Engineer: The target is a TerB family tellurite resistance protein from Flammeovirga, possibly just one domain of it.

Target sequence: MLFEKNEKKAVVKVVNDMMLSDGVIDVQEVVYLSLLKKKFKFDDKFIEESKKLTTSDSVSILKGMPDQKKEWVMKILFEMANVDNDFDANEKILLENIRVLIDYKG

Starting minibinder: SSEEARREFAEDYLDFLVEGVEVLQELVGKLDAKGLLKAAKNLKRILRNFKKEYPMSKNDKKKYKKAMKELDDLIKELEKMIAQ

A model of the two together, with the target as the first chain:
């Protein structure tokens, strides 16, 4: 499954926002960013560029994706939030908001 | 078909998860060992959930088994480092 450059930026932005939602960045979050680096073949400069997107811009890009790409993104975000089967209430709310805003029904 | 689309999604997602083992291996000695142990156990849980939720081809099952073995070995290594 091939992501467009703007889609990759939107994914990185949303992943980064999810990491900050609990107020703690830990090793797990570094692992997920490293894994995205391998999948999307980007560097730290690309991460900083992605952070410059607004939430609204990122949501608009993700909303325009086919359902398979939306499902992939939602799976990644869910597994980030569900560390040790401990799914924080703030992350549950954020994940559900993202699902609705990007028009993913699955 | 919808079934074919789900198999293709599953293969791509499994490839992503399996690469997570390599990422963890590369980070040993670079990040906190307790944090890496937690991340390794979490990836193992994610892979077990993948097996329950998605169809796997014969090749996918091989990738899964290899990844789980490497992850078990990594967990043992990290536990030894922490115990020092």
């Amino acid at each position: 499954m091939l992501f467009e450059k703007n889609e990759k930026k939107a994914v990185v932005k949303v992943v980064n926002d999810m990491m900050l939602s609990d107020g703690v960045i830990d090793v797990q979050e570094v692992v997920y960013l490293s894994l995205l680096k391998k999948k999307f073949k980007f560097d730290d400069k690309f991460i900083e560029e992605s952070k410059k997107l607004t939430t609204s811009d990122s949501v608009s890009i993700l909303k325009g994706m086919p359902d398979q790409k939306k499902e992939w993104v939602m799976k990644i975000l869910f597994e980030m939030a569900n560390v040790d089967n401990d799914f924080d209430a703030n992350e549950k709310i954020l994940l559900e908001n993202i699902r609705v805003l990007i028009d993913y029904k699955g | 078909s919808s079934e074919e689309a789900r198999r293709e999604f599953a293969e791509d997602y499994l490839d992503f998860l399996v690469e997570g083992v390599e990422v963890l291996q590369e980070l040993v000695g670079k990040l906190d060992a307790k944090g890496l142990l937690k991340a390794a156990k979490n990836l193992k849980r994610i892979l077990r959930n993948f097996k329950k939720e998605y169809p796997m081809s014969k090749n996918d099952k091989k990738k899964y088994k290899k990844a789980m073995k490497e992850l078990d070995d990594l967990i043992k290594e990290l536990e030894k480092m922490i115990a020092q």

Analyst: All structures and binding effects here come from computer prediction, not from laboratory measurement.

Engineer: Is E19R, in the binder's first helix, something I'd regret ordering?

Analyst: Not really; predicted binding is unchanged. Glutamate and arginine both only graze the target's L35 and K38, which may be why reversing the charge matters so little. The starting design remains the baseline.

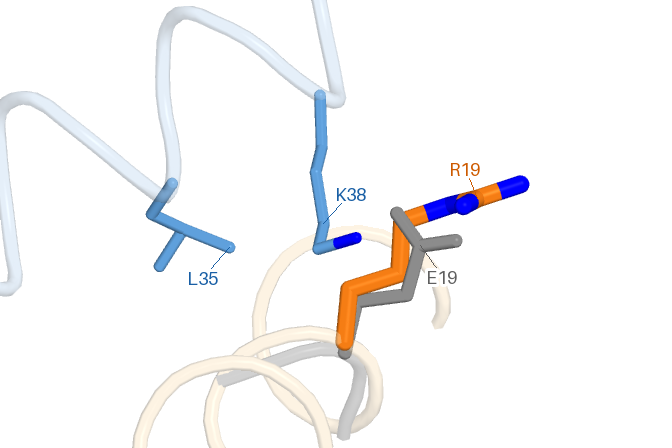
E19R beside the target's L35 and K38, with the old side chain gray, the new one orange and target residues blue. In every panel, a dashed line is a polar contact in that particular model; the description keeps to bonds found in a majority of the models.

Engineer: How would F9H in the first helix, with E53P in the second, change the interaction?

Analyst: They are predicted to weaken it greatly. H9 hydrogen-bonds to the target's E71 and Q68 backbone but gives up F9's packing on W72. The binder's E53 and D12 salt bridges to target K75 and K39 also disappear. Lost hydrophobic contact and a helix-disrupting proline could both contribute. Neither change is kept.

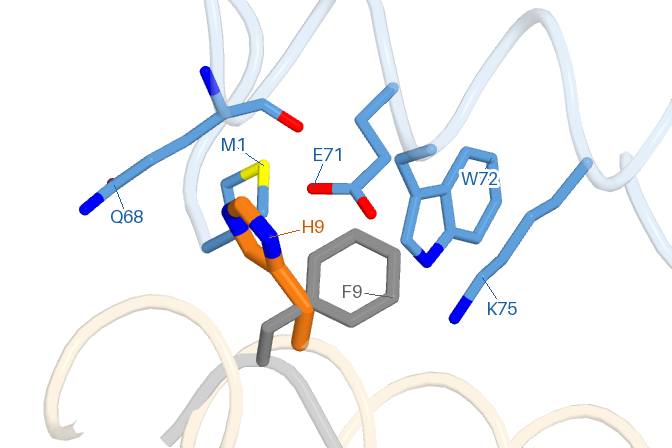
F9H with the target's M1, Q68, E71, W72 and K75.

Engineer: Is L27H with L31F an upgrade over the baseline?

Analyst: No, it's a predicted downgrade. In the binder's loop, F31 rests on the target's V27 and V30 just as leucine does. In the first helix, H27 loses leucine's packing on target V31 and only skims V30 and S34. A polar ring may suit these valines poorly, though the changes aren't separated. New salt bridges elsewhere don't rescue the mutant.

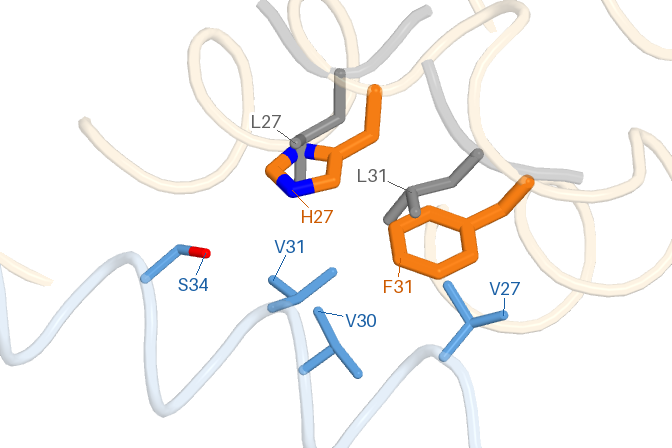
L27H and L31F with the target's V27, V30, V31 and S34.

Engineer: Are E22D and E26D together likely to harm binding?

Analyst: No, they're predicted to be neutral. Both first-helix glutamates form salt bridges with the target's K38, which the shorter aspartates hardly reach. Those bridges seem to contribute little, and the baseline stands.

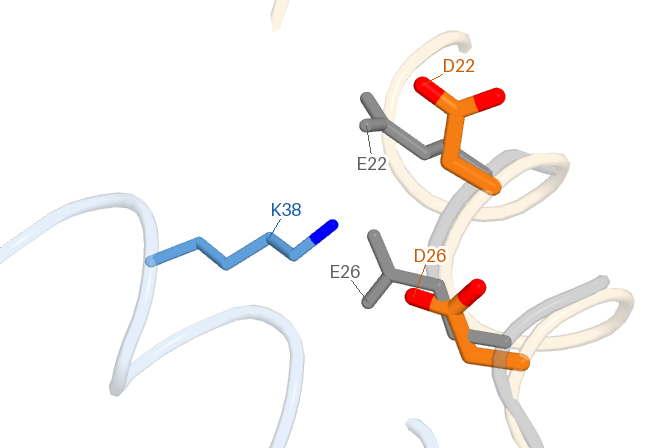
E22D and E26D with the target's K38.

Engineer: Claim: the Y13M and L17Y mutant binds better than the baseline. Agree or disagree?

Analyst: Agree, it's predicted to bind better. In the first helix, Y13 packs on the target's K75, while flexible M13 also reaches W72 and I76. L17 has no lasting contact, but Y17 packs on target I76. Broader hydrophobic coverage plausibly helps, though neither change can claim the credit alone. This becomes the baseline.

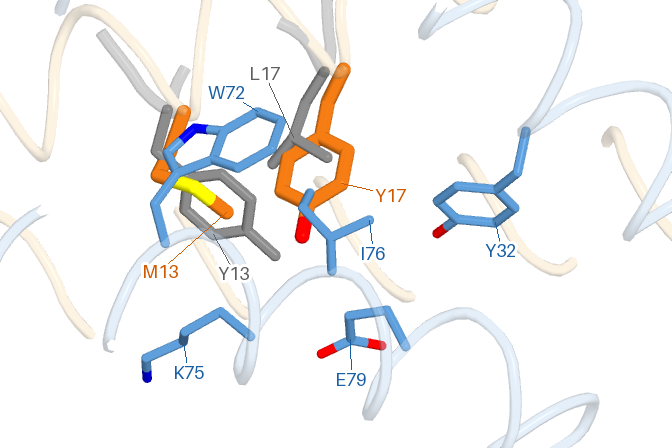
Y13M and L17Y with the target's Y32, W72, K75, I76 and E79.

Engineer: Is F9W with E53T a gain-of-affinity pair?

Analyst: No, predicted affinity is about the same. W9 keeps phenylalanine's contacts, including the target's W72, and adds K75 and a hydrogen bond to the Q68 backbone. The binder's A5 loses its bond to Q68, perhaps offsetting that. T53 drops what is by now only a faint contact with target K75. Neither is kept.

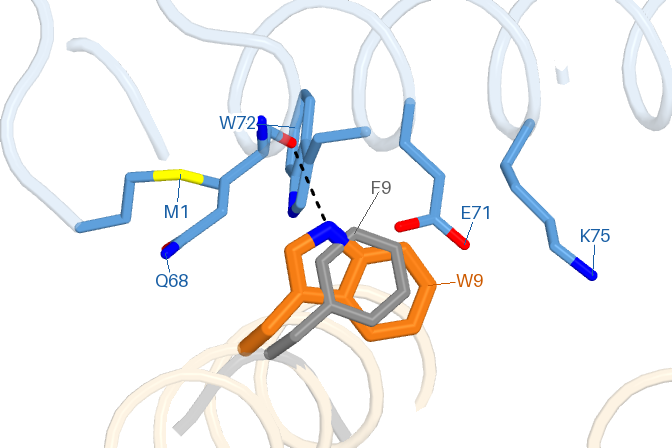
F9W with the target's M1, Q68, E71, W72 and K75.

Engineer: Would I regret ordering the binder with F9R and K38M?

Analyst: Probably; predicted binding gets worse. R9 forms a salt bridge with the target's E71, but the binder's R6 loses its own, and packing on target W72 goes. In the second helix, M38 keeps target V83 but loses lysine's salt bridge to D84. Either change could matter, though a polar residue 9 again accompanies a decline.

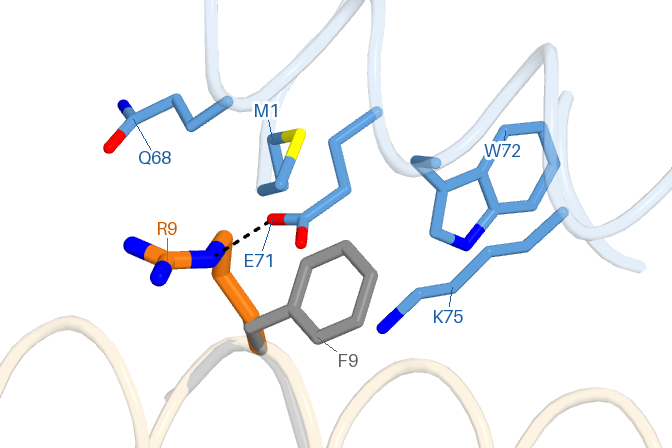
F9R with the target's M1, Q68, E71, W72 and K75.

Engineer: How would A5L with K38N change the interaction?

Analyst: The prediction is for little change, so the baseline stays. L5 loses alanine's backbone hydrogen bond to the target's Q68. N38 gives up packing on target V83 and the D84 salt bridge. That bridge looks dispensable, which points suspicion at F9R in the previous mutant.

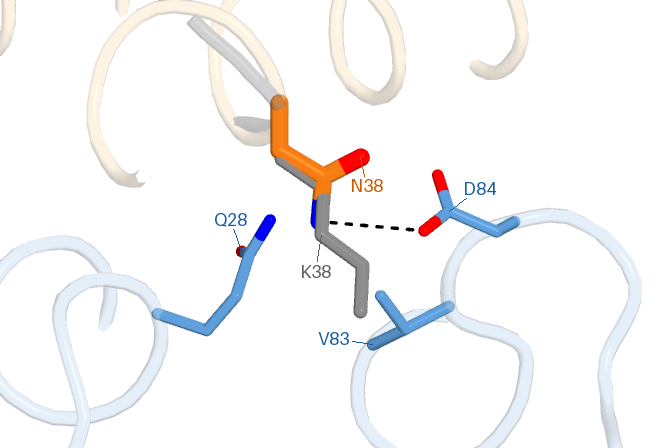
K38N with the target's Q28, V83 and D84.

Engineer: Is G20M an upgrade?

Analyst: Yes, it's a predicted upgrade. Glycine, midway along the first helix, scarcely meets the target's L35. Methionine packs on V31, Y32 and L35, apparently filling empty space against a hydrophobic surface, and it generally favors helices more than glycine does. The binder's Y17 also gains a hydrogen bond to target E79, while R45 loses its salt bridge there. G20M joins the baseline.

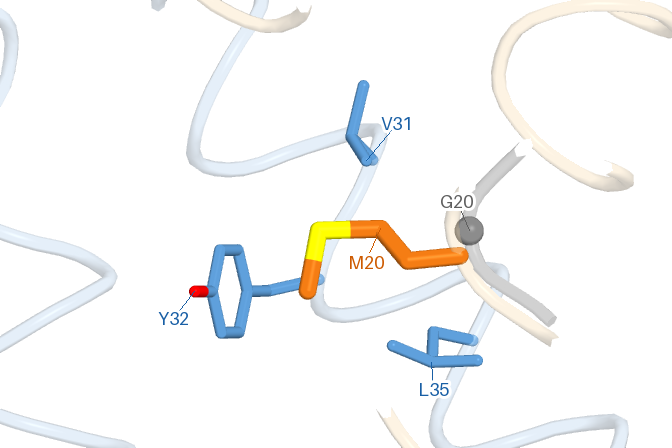
G20M with the target's V31, Y32 and L35.

Engineer: Is M13N with E19D likely to be harmful?

Analyst: Yes, the prediction is weaker binding. N13 retains the target's K75 but loses W72. In this baseline E19 packs on target L35 and forms a salt bridge with K38, and D19 does neither. Shorter, polar side chains may cover this face less well, but their effects can't be separated.

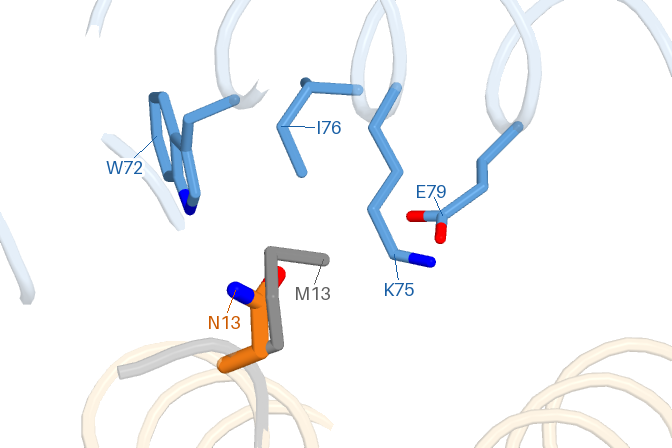
M13N with the target's W72, K75, I76 and E79.

Engineer: Claim: M13F makes a better binder. Agree or disagree?

Analyst: Disagree; it's predicted to be about equal. F13 keeps the target's K75 and trades W72 for I76, while the binder's Y17 switches its hydrogen bond from target E79 to Y32. One hydrophobic contact seems able to replace another here. M13 stays.

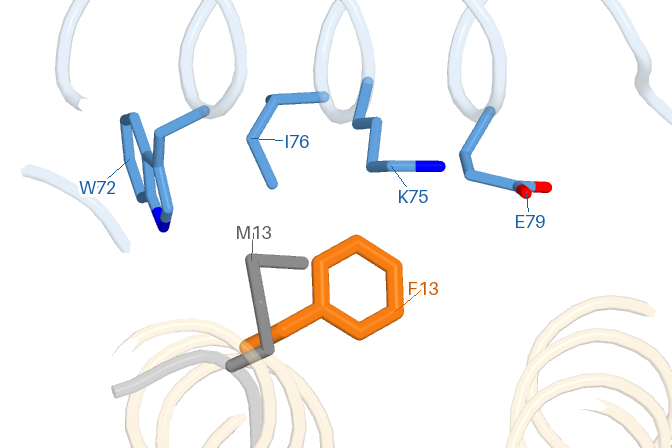
M13F with the target's W72, K75, I76 and E79.

Engineer: Is E53R a gain-of-affinity change?

Analyst: No, predicted affinity is unchanged. E53 only brushes the target's K75, and arginine finds no steady partner. With threonine also tolerated, the earlier E53P mutant probably didn't suffer from losing the charge.

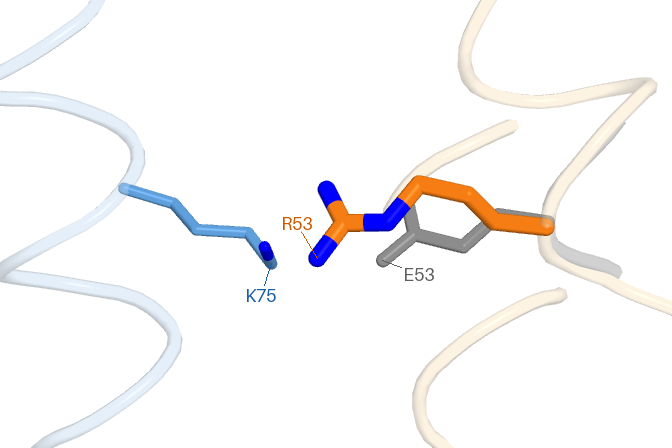
E53R with the target's K75.

Engineer: Is E22I with Y54F something I'd regret ordering?

Analyst: Not really; modelled binding holds level. Binder residue 22 is only just in contact with the target's K38 before and after, as is loop residue 54 with target K75. Removing their polar groups seems to cost little, but the baseline stays.

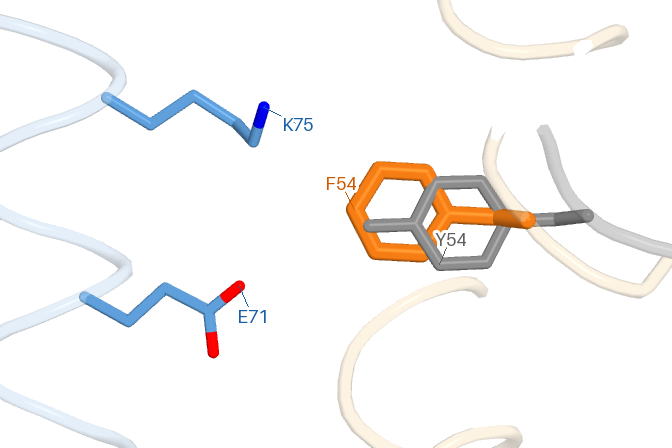
Y54F with the target's E71 and K75.

Engineer: How would F9L with A39L change the interaction?

Analyst: They are predicted to strengthen it. In the second helix, A39 hardly reaches the target's Q28, whereas L39 packs on V27, Q28, V31 and V83. L9 covers less than phenylalanine but retains target E71 and W72, and the binder's E8 gains hydrogen bonds to target Q68 and the M1 backbone. Filling the space at 39 is an attractive explanation, though it isn't tested alone. Both enter the baseline.

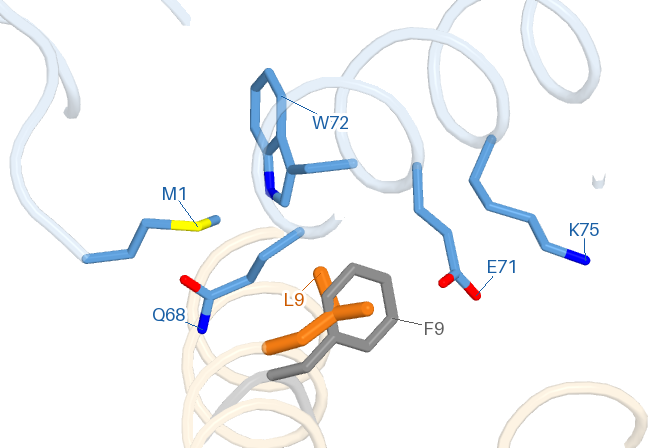
F9L with the target's M1, Q68, E71, W72 and K75.

Engineer: Is E19L an upgrade?

Analyst: No, it's predicted to be a sideways move. Leucine loses the salt bridge to the target's K38, keeps packing on L35 and K38, and adds K39. As with arginine earlier, the negative charge appears optional. E19 stays.

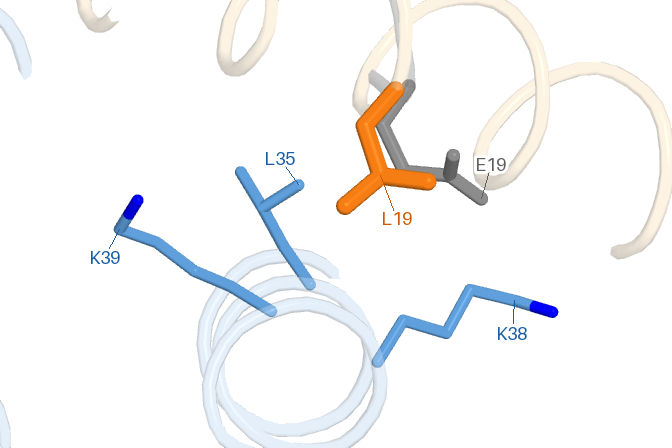
E19L with the target's L35, K38 and K39.

Engineer: Is M20Y with R45Y likely to be harmful?

Analyst: No, likely neutral by prediction. Y20 covers the target's V31, Y32 and L35 as methionine does, suggesting either bulky side chain can fill that space. In the second helix, Y45 loses arginine's hydrogen bonds to target N85 and the N82 backbone without an evident net cost. Neither is kept.

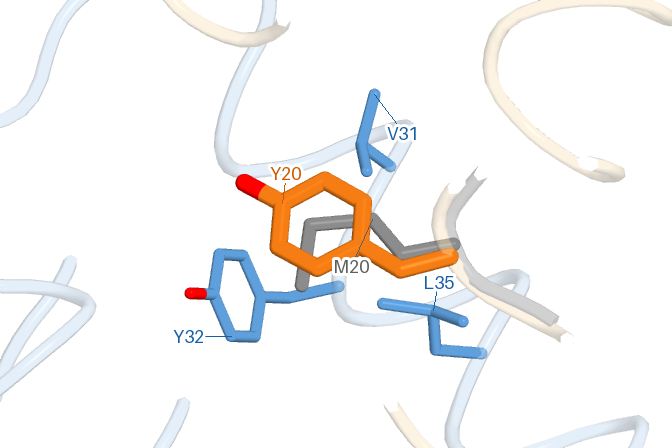
M20Y with the target's V31, Y32 and L35.

Engineer: Claim: N42H binds better than the baseline. Agree or disagree?

Analyst: Disagree; the two are predicted to be about equal. This second-helix residue packs on the target's V83 either way, and its hydrogen bond moves from the backbone of D84 to that of E79. That looks like an even exchange, and N42 stays.

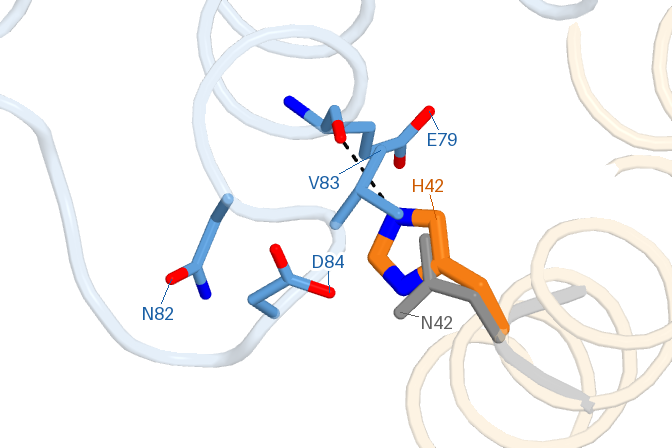
N42H with the target's E79, N82, V83 and D84.

Engineer: Is E26L a gain-of-affinity change?

Analyst: No, computed affinity stays about the same. The salt bridge to the target's K38 vanishes, and leucine makes no lasting contact. As the aspartate mutant suggested, this bridge seems expendable.

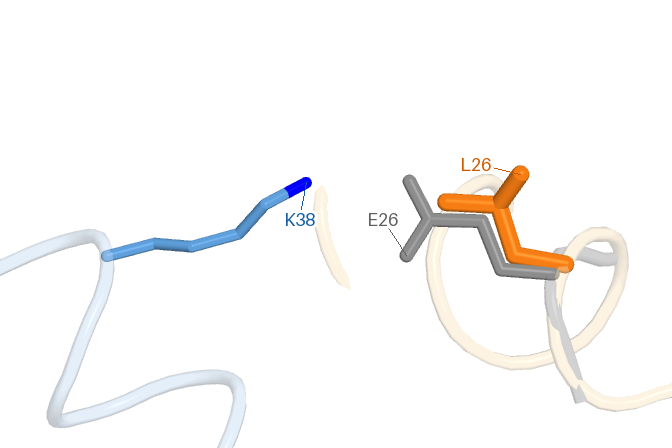
E26L with the target's K38.

Engineer: Which design comes out best overall?

Analyst: The one carrying F9L, Y13M, L17Y, G20M and A39L. It is predicted to bind far better than the start, with a confidently modelled interface.

Final sequence: SSEEARRELAEDMLDFYVEMVEVLQELVGKLDAKGLLKLAKNLKRILRNFKKEYPMSKNDKKKYKKAMKELDDLIKELEKMIAQ

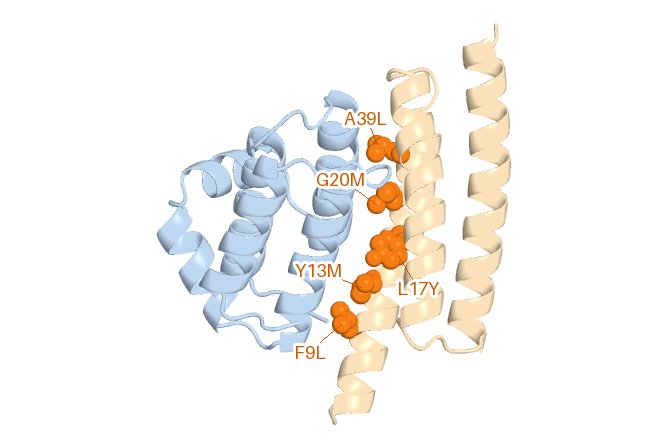
The final complex, with the target pale blue, the binder pale orange and side chains that differ from the start as orange spheres.

Engineer: What does this target want from a binder?

Analyst: The predictions favor broad hydrophobic coverage of its helices. On the binder's first helix, that means a nonpolar residue 9 against target W72, methionine or phenylalanine at 13 against K75, and tyrosine at 17 near I76 and E79. The unvaried F16 sits among target Y32, L35, L36, W72 and I76. Position 20 favors methionine or tyrosine against target V31, Y32 and L35, the clearest gain from a single change. Binder L24, L31, L36 and L39 cover the area around target V27 and V31, with L39 also reaching V83.

The charges at binder positions 19, 22, 26, 38, 45 and 53 seem replaceable. The predictions argue against glycine at 20 and, less firmly because those changes come in pairs, against polar residues at 9, 13 or 27, aspartate at 19 and proline at 53.